Student: The target is a DUF4830 domain-containing protein from Bacillales.

Target sequence: MKGYFFLFLTISLILAGCSSDVKKEIAKKHEEYLSSSGWHVESKTSDEIKTINYYPESLESLKIAGLDLEPYQGKEVKIITYLLKEGQTNGDKMSASIYEMDNEIIGGHGILENWSPGLFSLEDRKRLIEEGITQP

Starting minibinder: SEEEDLKTLIKIKKLIEKKEKKYKKNEKKMRIVYFYYKLYKMFLSKFKAGQPINRSQMKRFLKILEKN

Tutor: Every structure and effect on binding here is a computational prediction, not a measurement.

Student: What do I32V and A49S do in the binder's second helix?

Tutor: They are predicted to stabilize the complex and become part of the parent sequence. The smaller V32 still rests against target P56 and E60, and position 49 has no steady contact either way, so the contacts don't explain the gain.

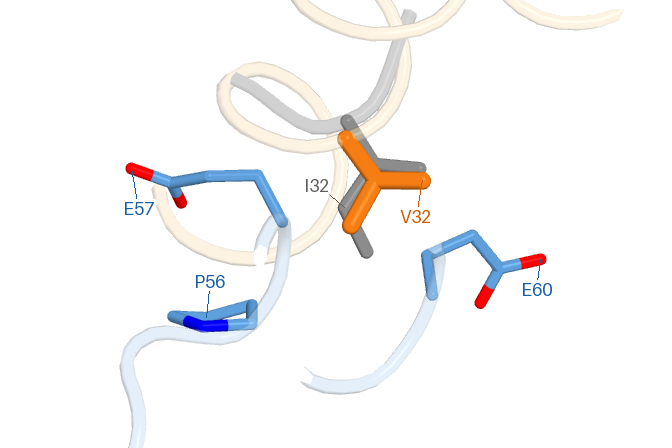
I32V beside target P56, E57 and E60, with the old side chain gray, the new one orange and target residues blue. Each close-up shows one of several predicted models, with close polar atoms joined by dashes; the text follows the consensus of the predictions, so the two can differ.

Student: And Q57L with I64V, in the third helix?

Tutor: The modelled interaction gets much stronger, and both swaps are kept. Q57 touched target P117 and hydrogen-bonded to the L119 backbone. Leucine gives up that bond but nestles among target I64, A65, P117 and L119, a nonpolar patch that plausibly suits it better. Binder V64 still meets target I64 but leaves K63.

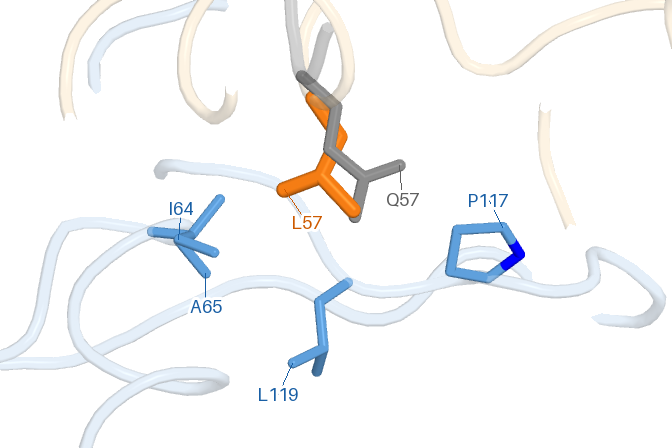
Q57L with target I64, A65, P117 and L119.

Student: What about M42Q, in the second helix, with L57Q?

Tutor: That ranks far lower. Q42 hydrogen-bonds to target S116, where methionine simply packed. Q57 regains its backbone bond but loses packing against target A65, P117 and L119. These polar bonds seem a poor trade for nonpolar contact.

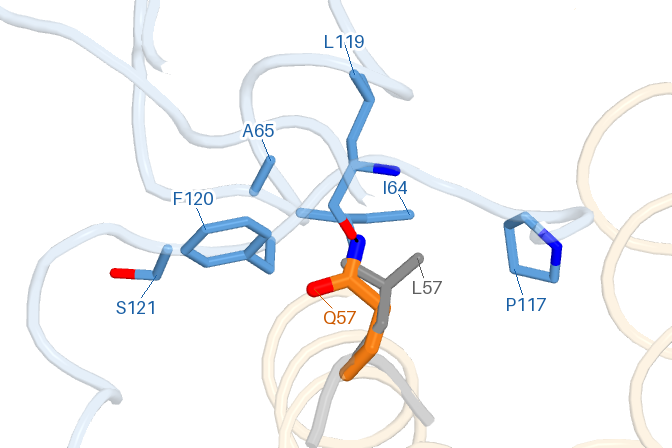
L57Q with target I64, A65, P117 and L119.

Student: Suppose the second helix takes M42Y and K46H?

Tutor: They are expected to reduce affinity. Y42 lies against target S116 and P117 as methionine did, while H46 loses lysine's faint touch on S116. Such small contact changes leave the cause unclear.

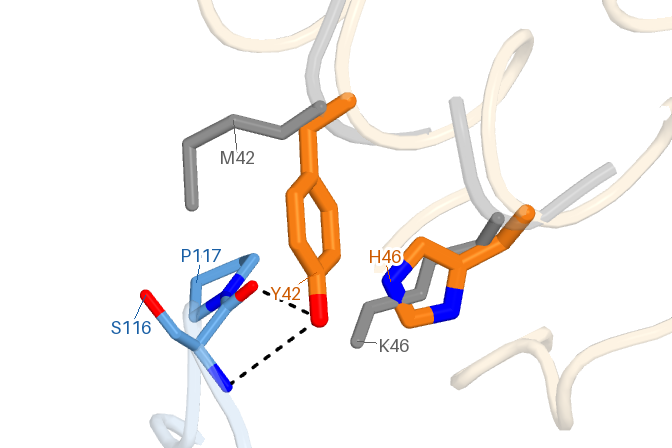
M42Y and K46H near target S116 and P117.

Student: How do R31W and V32N fare, earlier in that helix?

Tutor: They are predicted to destabilize the complex greatly. The pose shifts: R31's salt bridge to target E57 and V32's packing on P56 and E60 disappear, as W31 moves to W115, S116 and P117, and N32 bonds to E131. The original pair may help hold the helix in register.

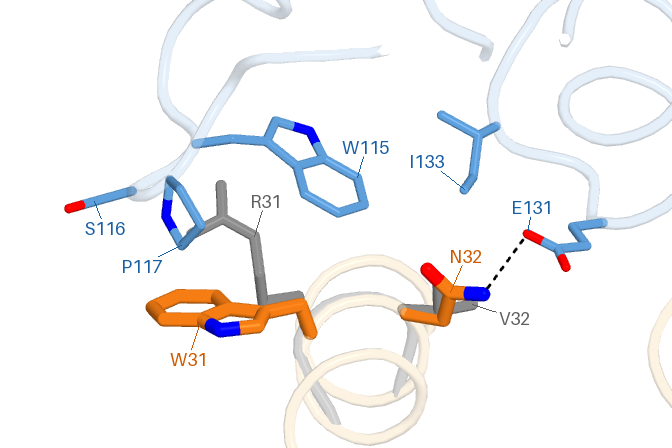
R31W and V32N near target W115, P117 and E131, with the old binder laid onto the new pose.

Student: What happens with Y36L in the second helix and R60Q in the third?

Tutor: The design ranks far lower, with no reliable placement on the target. In the parent sequence, Y36 hydrogen-bonds to target E60, and binder R60 bonds to S121 and forms a salt bridge with D124. Leucine lacks the hydroxyl and glutamine the charge, so either loss could matter.

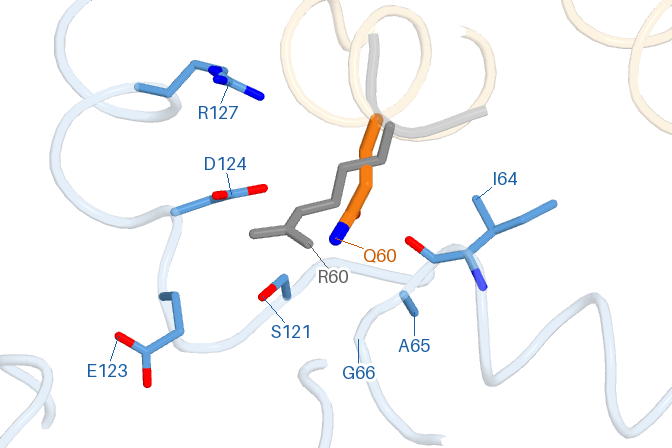
R60Q near target S121, E123 and D124, with the variant laid onto the parent's pose.

Student: And R55L with R60H, both in the third helix?

Tutor: The modelled interaction gets much weaker, and the pose is uncertain. R55 lay against target E131. Both swaps remove positive charge near acidic residues, and histidine probably cannot match R60's reach to target D124.

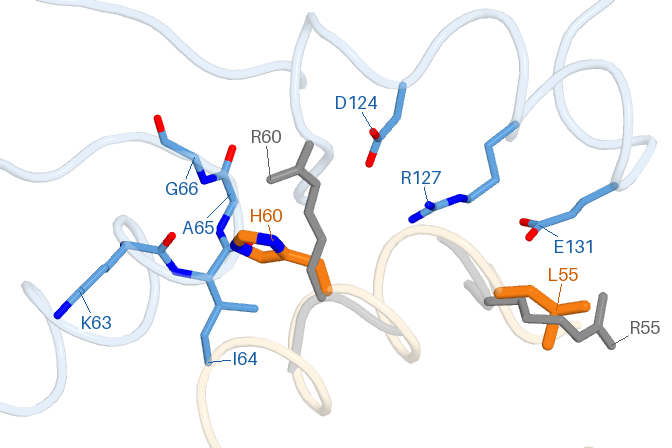
R60H and R55L near target D124, R127 and E131, with the variant laid onto the parent's pose.

Student: What about L39Q, N54A and S56A, spanning the two helices and their connecting loop?

Tutor: A large drop in affinity is expected. Q39 still touches target P117, but alanines cannot make N54's hydrogen bonds to the target's P117 and L119 backbone, or S56's side-chain bond to D124. Binder L57 also slips off target I64 and A65. Those small polar residues may position the third helix.

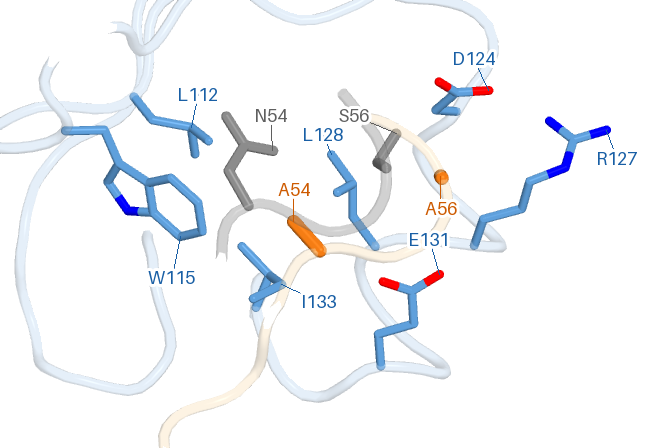
N54A and S56A with target W115, D124, R127 and I133.

Student: What comes of K28R in the second helix and F61M in the third?

Tutor: The ranking is essentially unchanged, and the parent sequence stays. R28 meets target P56 as lysine did, and M61 covers target I64 as phenylalanine did. Similar chemistry appears to do the same job.

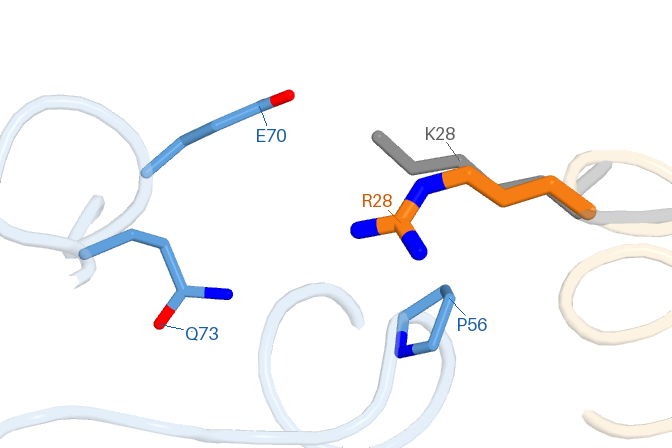
K28R with target P56, E70 and Q73.

Student: And L39F with N54Y?

Tutor: They are predicted to destabilize the complex. F39 adds target I64 to its P117 contact. Y54 spreads across target L112, W115, F120, L128 and I133 and bonds to S121 and D124, but forfeits asparagine's backbone bonds. Binder P52 and R55 lose their contacts with target W115 and E131, so the added bulk may displace its neighbors.

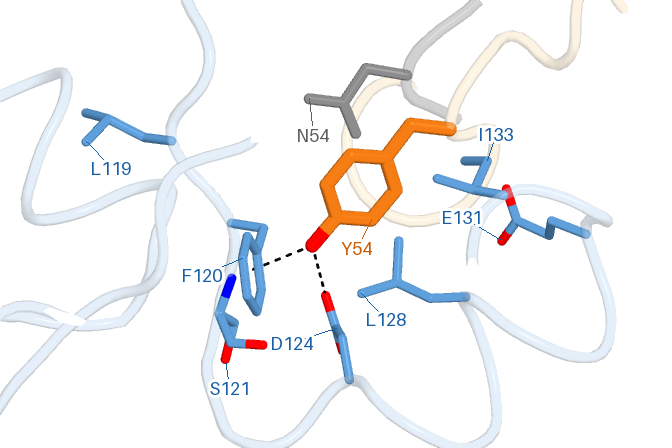
N54Y with target F120, S121, D124, L128 and I133.

Student: What if the second helix carries K28L, R31E and F35G?

Tutor: It ranks far lower. L28 only grazes target P56. E31 replaces the salt-bridging arginine with a charge matching that of target E57. Glycine removes the ring that covered target E57, E60, S61 and I64, and tends to loosen helices. Any of these could contribute.

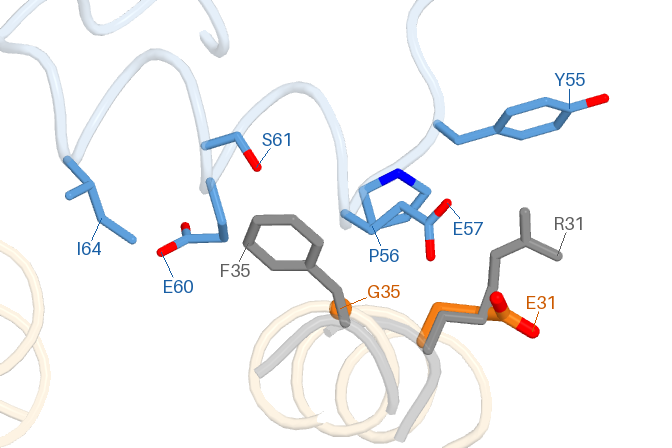
R31E and F35G with target P56, E57, E60, S61 and I64.

Student: How about L57I and R60N?

Tutor: The modelled interaction gets weaker. I57 keeps leucine's partners and adds target F120. N60 hydrogen-bonds to target D124, R127 and the I64 backbone, but the salt bridge and the bond to S121 are gone. Neutral bonds may not make up for the charge.

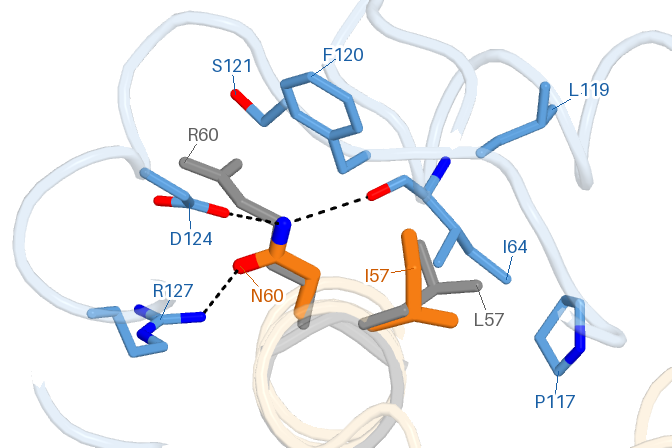
R60N and L57I with target I64, F120, S121, D124 and R127.

Student: And F47Y and S49A, in the second helix, alongside L57Q?

Tutor: They are expected to reduce affinity sharply. Positions 47 and 49 have no steady target contact before or after, while Q57 again trades nonpolar packing for a bond to the target's L119 backbone. That points to position 57, though it hasn't been changed alone.

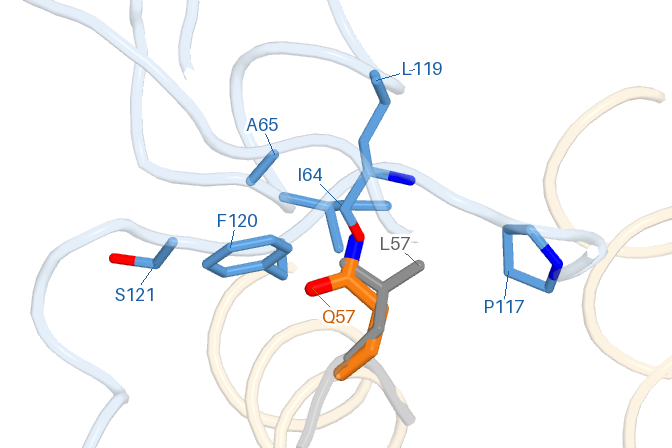
L57Q with target I64, A65, P117 and L119.

Student: What do Y36Q, M42I and N54F do?

Tutor: They rank far lower, and no trustworthy pose emerges. The swaps replace Y36's ring at target E60, M42's flexible chain at S116 and P117, and N54's backbone-bonding amide. Their effects can't be separated.

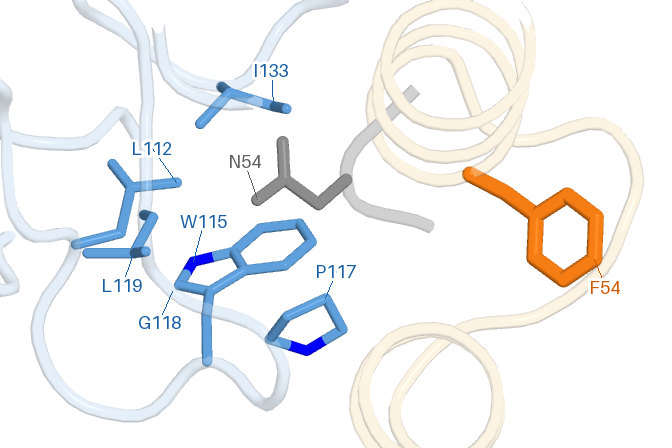
N54F near target W115, P117 and L119, with the variant laid onto the parent's pose.

Student: What about P52M, in the connecting loop, with F61V?

Tutor: The pair is predicted to destabilize the complex. M52 extends proline's contact with target W115 to G132 and I133, and V61 still touches target I64, but binder L57 loses target A65. Perhaps the loop needs proline's rigidity, or valine is too small.

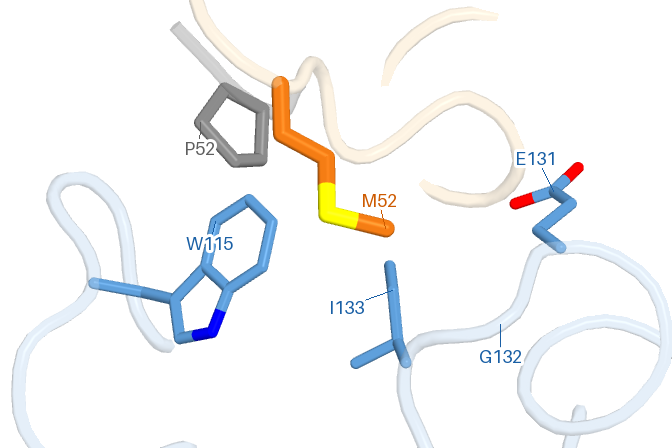
P52M with target W115, G132 and I133.

Student: And R31V, L39I and R55W?

Tutor: The modelled interaction gets far weaker, with the binder's position left in doubt. The swaps remove the arginines facing target E57 and E131 and reshape the side chain on P117. Lost charge pairing is a plausible cause.

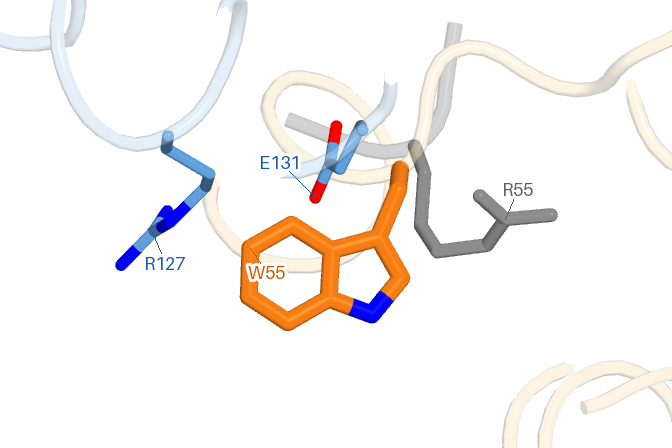
R55W near target R127 and E131, with the variant laid onto the parent's pose.

Student: What about F47L, with K67S and N68Q at the binder's C-terminus?

Tutor: They are expected to enhance affinity, and all are kept. N68 only brushed target E60 and K63, whereas the longer Q68 hydrogen-bonds to E60. Binder K46 also gains a bond to the target's S116 backbone. Positions 47 and 67 make no steady contact, though indirect effects are possible.

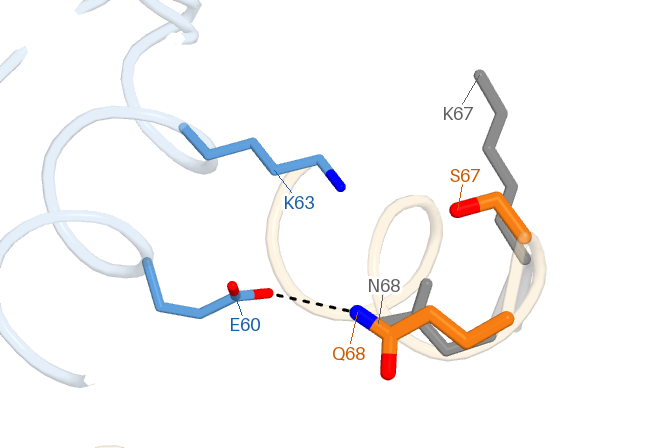
N68Q and K67S near target E60 and K63.

Student: Which design is best overall?

Tutor: This latest one, carrying I32V, F47L, A49S, Q57L, I64V, K67S and N68Q. It ranks far higher than the start, and its interface is confidently predicted.

Final sequence: SEEEDLKTLIKIKKLIEKKEKKYKKNEKKMRVVYFYYKLYKMFLSKLKSGQPINRSLMKRFLKVLESQ

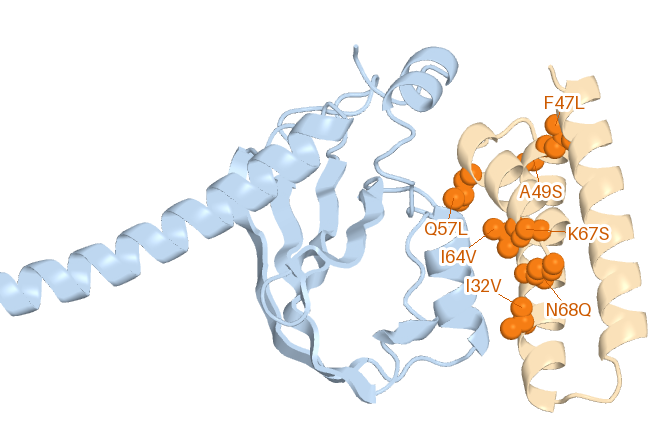
The final complex, target pale blue and binder pale orange, with side chains that differ from the start as orange spheres.

Student: What does this target want from a binder?

Tutor: The predictions favor a nonpolar center ringed by polar partners, though the grouped swaps make each assignment an inference. Centrally, they favor binder L57 against target I64, A65 and P117, flanked by F35, M42 and phenylalanine or methionine at 61. Around that, binder R31 and R60 pair with target E57 and D124, R55 lies against E131, and Y36 and Q68 hydrogen-bond to E60. Binder P52, N54 and S56 seem to supply a compact turn beside target W115 and D124.

The predictions argue against glutamine at binder position 57, glycine at 35, aromatic bulk at 54 and giving up those arginines. Extra contacts alone do not ensure a higher ranking.